# Side-chain replacements in a minibinder against tail tube terminase

Target, tail tube terminase: MIASASARIAIVNSMKALLANTLDGTNPEFTTNLDGLVSSLPKRFEDIKEFPYVVIYPGDESFEYLPSAQQWSYFDVSILIYTRQADDEDRLIEQESLISDIKTLLDMNPKIRYNVTSSGENIPMHTTDVKVGSVSTDKGLFAPFGFAELTLTVKYQPMRRVFNE

Starting 70-residue minibinder: MLTEEEAAERSIKIIKKYVKDPEKYDFEAVAELRSNNGHEFYRVRVYIYDKDGEEVGEAPFLYGADEVLD

The predicted pose of the binder on its target:
Amino acid sequence: MIASASARIAIVNSMKALLANTLDGTNPEFTTNLDGLVSSLPKRFEDIKEFPYVVIYPGDESFEYLPSAQQWSYFDVSILIYTRQADDEDRLIEQESLISDIKTLLDMNPKIRYNVTSSGENIPMHTTDVKVGSVSTDKGLFAPFGFAELTLTVKYQPMRRVFNE
Amino acid sequence: MLTEEEAAERSIKIIKKYVKDPEKYDFEAVAELRSNNGHEFYRVRVYIYDKDGEEVGEAPFLYGADEVLD
């Protein structure tokens, strides 16, 4: 009966939209503008033509099963941030501003809305929590480029599956 | 199909093009195979160490597993 749409894909797509639609140069609470350059598809660094460029992709996932056929999922997601600035100070400022804006935006949105398709129905859902676990950077070694990665864990409840009887 | 070793080697080759004085550093790359919506790709993290063995930087790269690198 059920070939469910992937919650992992739906959550990543919602995060992509959240970043692109919020960090668009029109929100006074944030200093950065991604100009819609957020992707969930891998792209070789050497093929990136426009900066800043952000990639969101899924990582590992673990589950905690409950007796009631419910479960919790702990879903790791990574966000890569690629920047390019000729000036060393501008490059540092842009990289640090992007890290700060993205982390702040995620901290403000622990309950990210997403939709799962089940049995022909579009079911609205939301995450339970979003936690940024780490940030790593190139630390300025690759002028004119900057590299950063945020790793985060999303907690959500997968949709309970019911088999036909 | 691209291997973990090929992705790791390419990442180090690319980083060395952009690091000033690359001979001052040691590089180590770790590649992991990931999947998003049926699309397989490698995430490669390059770790950069100074000659005292301290980590001074990291850089992540992505390569589709079906890519041909040249």

The target site combines a strand surface (Y57, L80, Y82, F147, E149), the segment from S40 to D47, and a loop bearing L141 and F142. The binder meets it mainly with its first helix and three strands. All structures are model-generated, and the binding effects are predicted from them rather than measured. Each design is compared with the parent sequence, the best found up to that point.

## R10→K

Taken on its own, R10→K is predicted to disfavor binding. In the binder's helix, R10 forms a salt bridge with target E46, close to the like charge of target R44. Lysine retains the charge, but the complex cannot be modelled reliably, leaving the cause unclear.

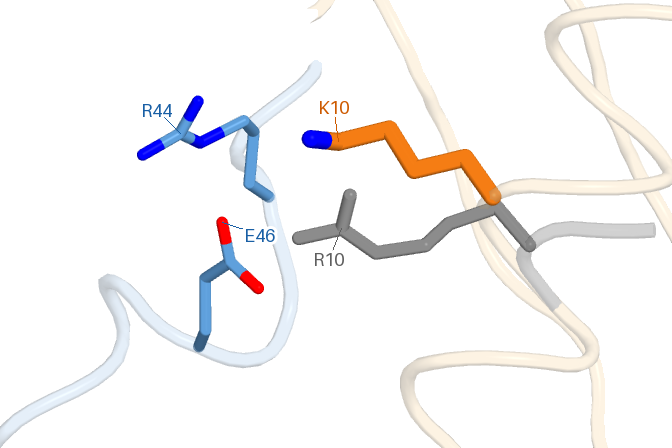
R10→K near target R44 and E46, with the old side chain gray, the new one orange and target residues blue. These views use one predicted model apiece and draw its polar contacts as dashes; only those that persist from model to model count as bonds in the text.

## A59→G

Predicted binding after A59→G deteriorates sharply. A59, on the binder's third strand, rests against target F142 and F147, whereas the glycine design has no dependable placement. Removing the methyl group may both reduce packing and loosen the strand.

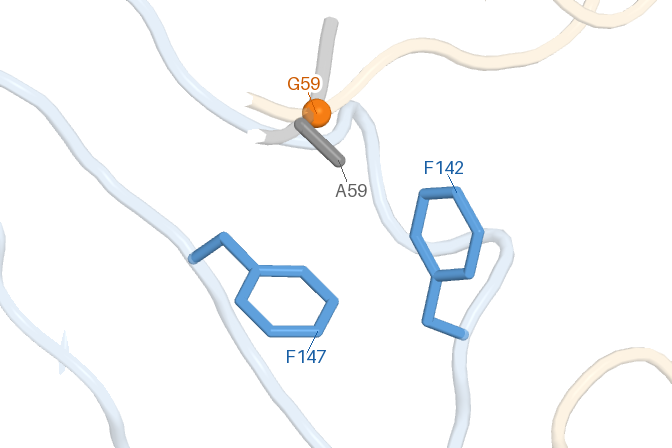
A59→G beside target F142 and F147.

## I14→Y

Against the parent sequence, the I14→Y design is predicted to bind more weakly. Helix residue I14 lies against target F45 and E46. A tyrosine ring may be too bulky here, although its arrangement is uncertain. The starting sequence remains the parent.

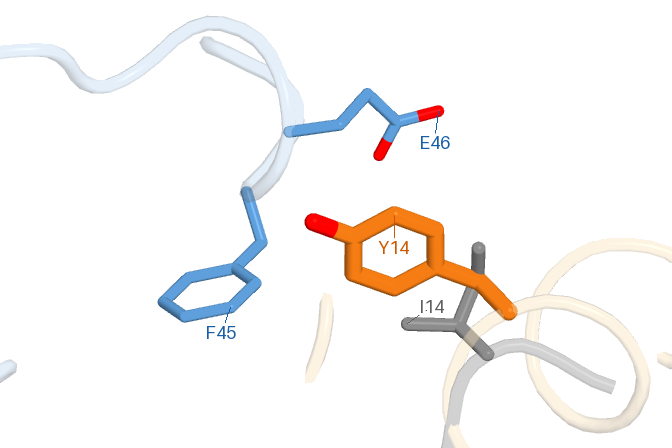
I14→Y beside target F45 and E46.

## E58→L + G64→Y

Carrying E58→L + G64→Y, the binder is predicted to bind better, and it becomes the parent sequence. On the third strand, E58 only grazes the target, while L58 contacts target S136 and makes backbone hydrogen bonds with target T137 and D138. Y64 reaches target P42, where glycine had no lasting contact. Strand pairing, added packing or both could account for the gain.

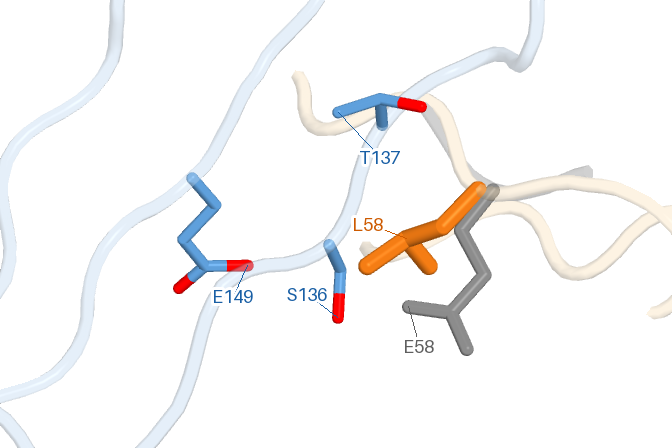
E58→L with target S136, T137 and E149.

## L58→N + Y64→V

Taken together, L58→N + Y64→V are predicted to disfavor binding, and neither is kept. N58 lacks leucine's backbone bonds to target T137 and D138, while the smaller V64 still touches target P42. Lost pairing is a plausible cause, but the two effects are not separated.

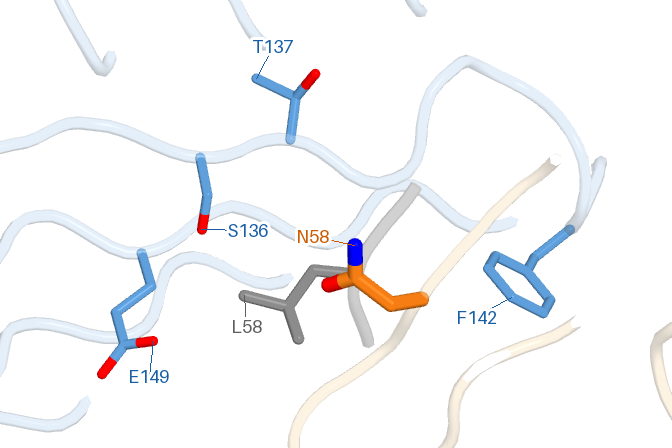
L58→N with target S136, T137, F142 and E149.

## P60→I + Y64→M

Modelled binding after P60→I + Y64→M improves, and both replacements are carried forward. Binder I60 retains proline's contact with target L80 and backbone bond to target Y82, and adds contact with target E149. M64 takes over against target P42. Isoleucine's preference for strands may help, though neither replacement is isolated. Meanwhile, binder L58 loses its hold on target S136 and T137.

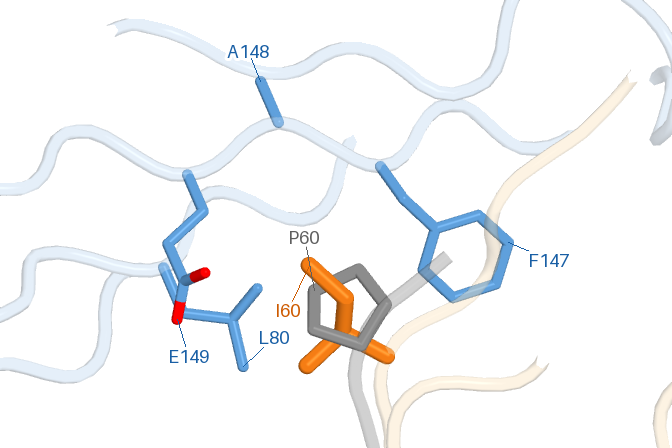
P60→I with target L80, F147, A148 and E149.

## L58→Q

Against the parent sequence, the L58→Q design is predicted to bind much more tightly, and it becomes the new parent. Where leucine now only skims the target, Q58 restores backbone pairing with target T137 and D138. Binder I14, V56 and I60 gain contacts with target F45, L141 and F147, respectively, although binder R43 loses its salt bridge to target E149. The benefit may come from a better-seated strand.

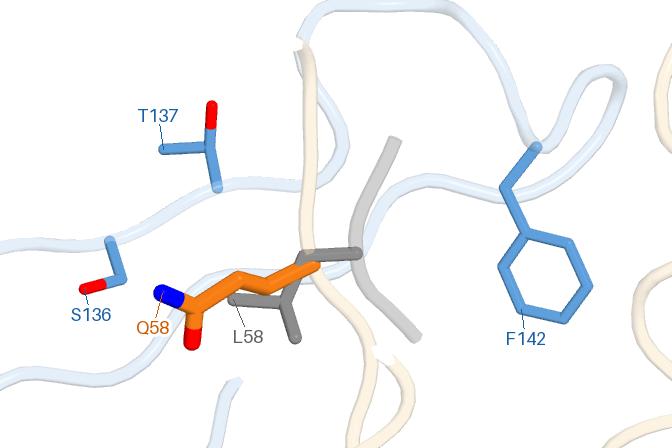
L58→Q with target S136, T137 and F142.

## R34→K + N36→H

Carrying R34→K + N36→H, the binder is predicted to bind like the parent sequence, which is retained. On the first strand, K34 gives up arginine's salt bridge to target D60. H36 trades a hydrogen bond to the target S40 backbone for contact with target I9 and V12, while still touching target P58. These changes may offset each other, or each may matter little.

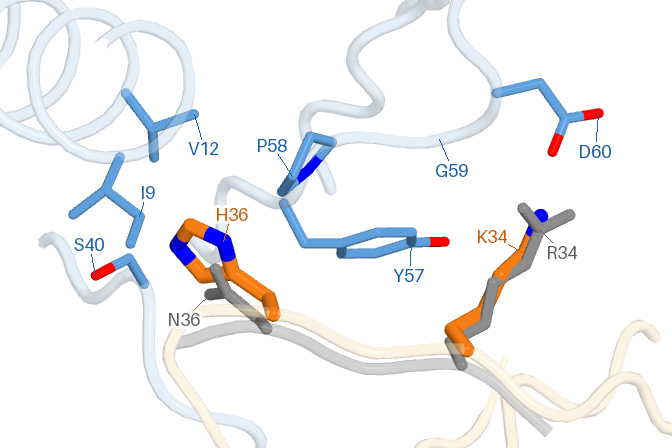
R34→K + N36→H with target I9, V12, S40, P58 and D60.

## G57→Y + Q58→W

As a pair, G57→Y + Q58→W are predicted to disfavor binding strongly. Y57 reaches target K139 and L141, where glycine made little contact. W58 spreads over target S136 to D138, F147 and A148, but lacks glutamine's backbone pairing. Salt bridges from binder R34 and R45 also disappear, suggesting that the large rings shift the binder.

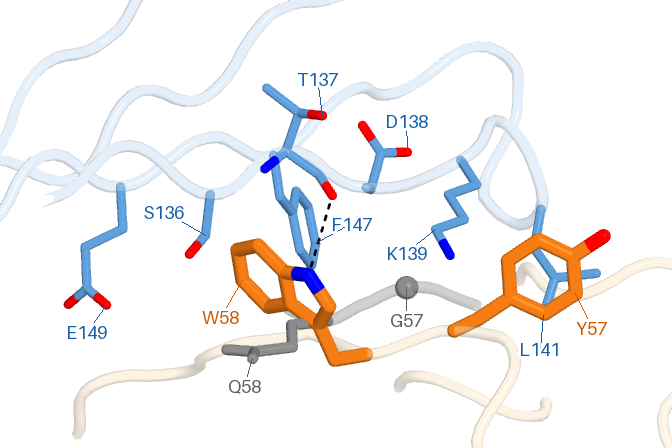
G57→Y + Q58→W with target S136 to K139, L141 and F147.

## N36→H + Q58→N

Computed binding after N36→H + Q58→N remains comparable, so the parent sequence stands. H36 again exchanges the bond to target S40 for contact with target I9 and V12. N58 preserves the pairing with target T137 and D138 that it lacked alongside V64, so its behavior seems to depend on the surrounding sequence.

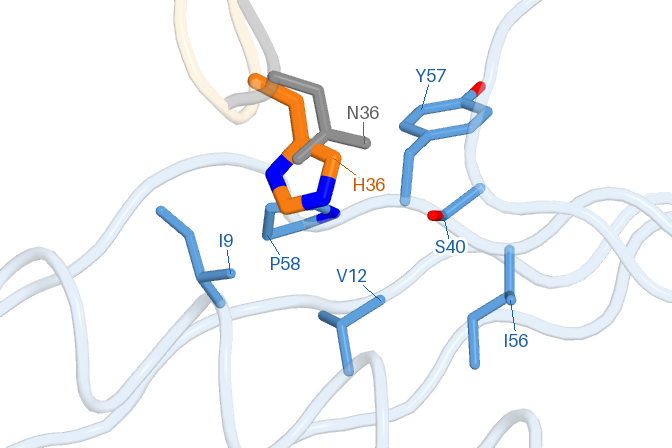
N36→H with target I9, V12, S40 and P58.

## E67→D

The E67→D design and the parent sequence are predicted to bind about equally, and the parent stays. The shorter loop residue still touches target R44 but loses the salt bridge. Moving away from the like charge of target D47 may compensate, as may a new backbone bond from binder V68 to target R44.

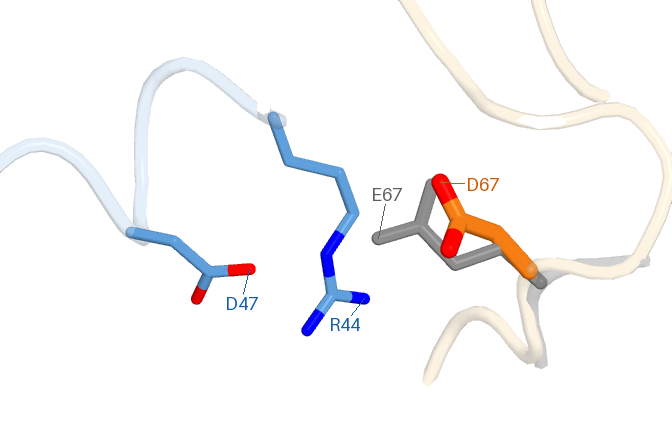
E67→D near target R44 and D47.

## R10→N

Carrying R10→N, the binder is expected to bind like the parent sequence, and R10 is kept. Asparagine replaces the salt bridge to target E46 with a hydrogen bond and removes a positive charge near target R44. Since lysine fares worse despite its charge, the geometry of the polar contact may matter more.

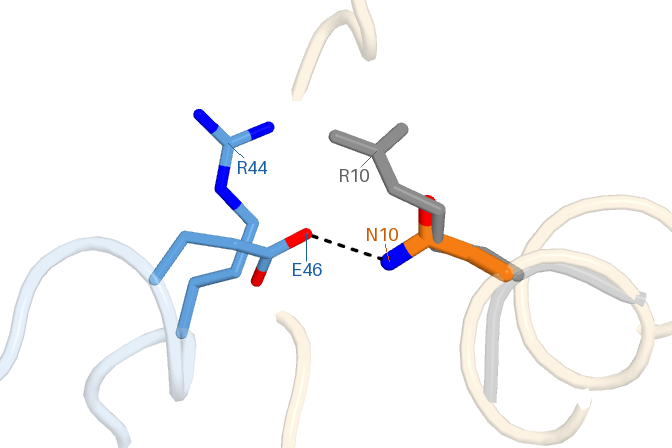
R10→N near target R44 and E46.

## Q58→S

Taken on its own, Q58→S is predicted to be binding-neutral and is not adopted. Serine keeps the backbone bonds to target T137 and D138, suggesting that glutamine's long side chain is dispensable. Binder R43 regains its salt bridge to target E149, while binder R34 loses its bridge to target D60.

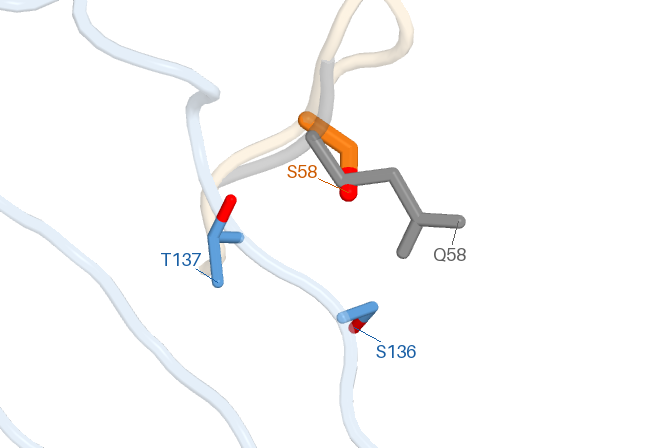
Q58→S beside target S136 and T137.

## R34→Y + A59→D

Predicted binding after R34→Y + A59→D deteriorates greatly, and no reliable complex emerges. Tyrosine cannot reproduce the salt bridge to target D60, and aspartate puts a charge where alanine meets target F147. Burying that charge is probably costly, but its share of the loss is unknown.

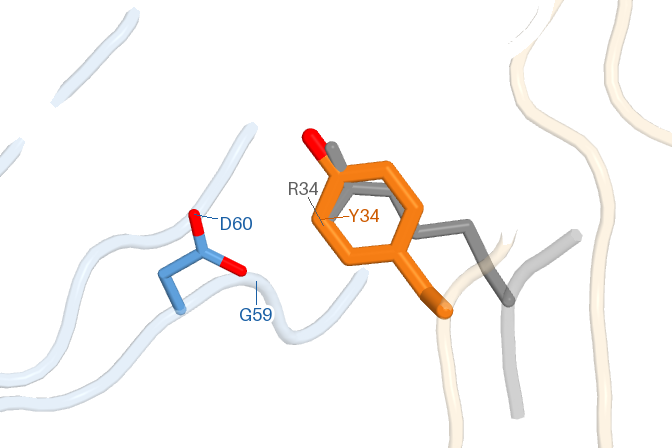
R34→Y near target G59 and D60.

## Y18→I + G57→Y

Against the parent sequence, the Y18→I + G57→Y design is predicted to bind far more weakly. Helix residue I18 keeps tyrosine's contacts with target F142 and F145 and adds target F45 and F147. Y57, unlike glycine, presses into the target's loop around L141. However, binder Q58 loses its backbone bond to target T137, and binder I14 leaves target F45. Both Y57 designs fare poorly, hinting that bulk here disturbs strand pairing.

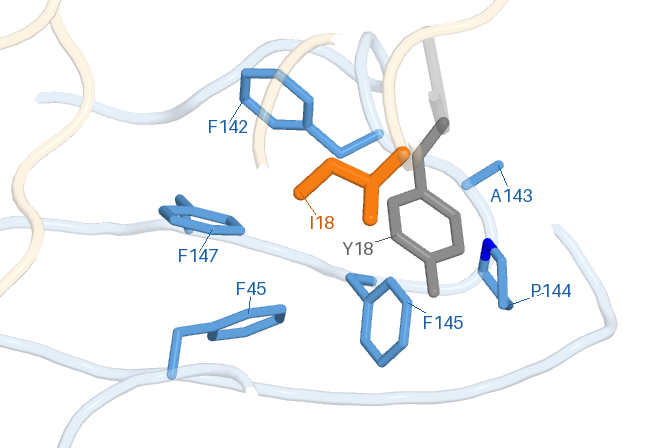
Y18→I with target F45, F142, F145 and F147.

## I14→H + I60→L

Carrying I14→H + I60→L, the binder is predicted to bind far worse than the parent sequence. The isoleucines cover target F45 and E46 from the helix and target L80, F147 and E149 from the strand. Histidine's polarity or leucine's different branching could spoil the fit, but the modelled placement is too uncertain to tell.

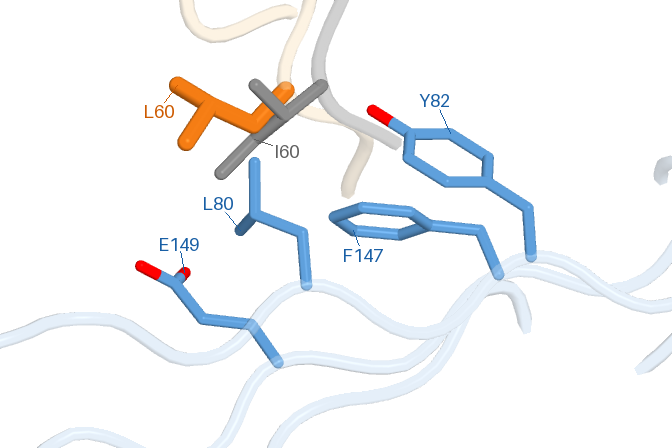
I60→L with target L80, Y82, F147 and E149.

## What the predictions favor

The best design carries E58→Q + P60→I + G64→M and is predicted to bind far better than the start.

Its sequence: MLTEEEAAERSIKIIKKYVKDPEKYDFEAVAELRSNNGHEFYRVRVYIYDKDGEEVGQAIFLYMADEVLD

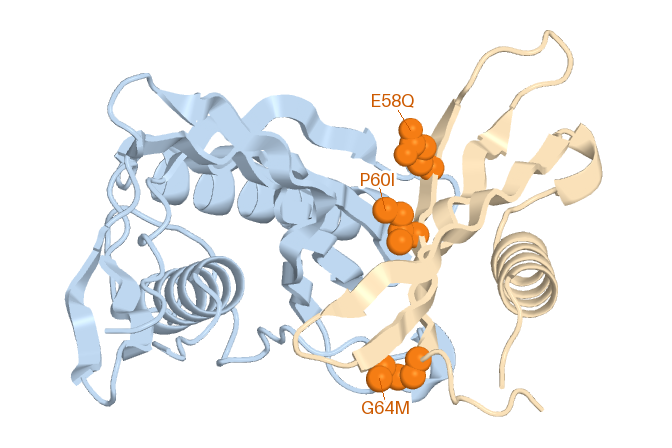
The final complex, with the target pale blue, the binder pale orange and side chains that differ from the start as orange spheres.

The predictions favor a third strand whose backbone pairs with target T137 and D138. Glutamine or serine at binder position 58 supports this, as does asparagine in the design with H36. Next comes a nonpolar run: binder A59 and I60 on target F147, binder F61 on target F45 and F142, and binder L62 and M64 on target P42. From the helix, binder I14, I15 and Y18 cover the target's phenylalanines.

The polar contacts at binder positions 10, 34, 36 and 67 tolerate some change, though not lysine at 10. The predictions also disfavor glycine at 59 and tyrosine at 14. On the less direct evidence of paired replacements, they argue against a negative charge at 59 and large rings at 57 and 58, where extra contact comes with lost backbone pairing.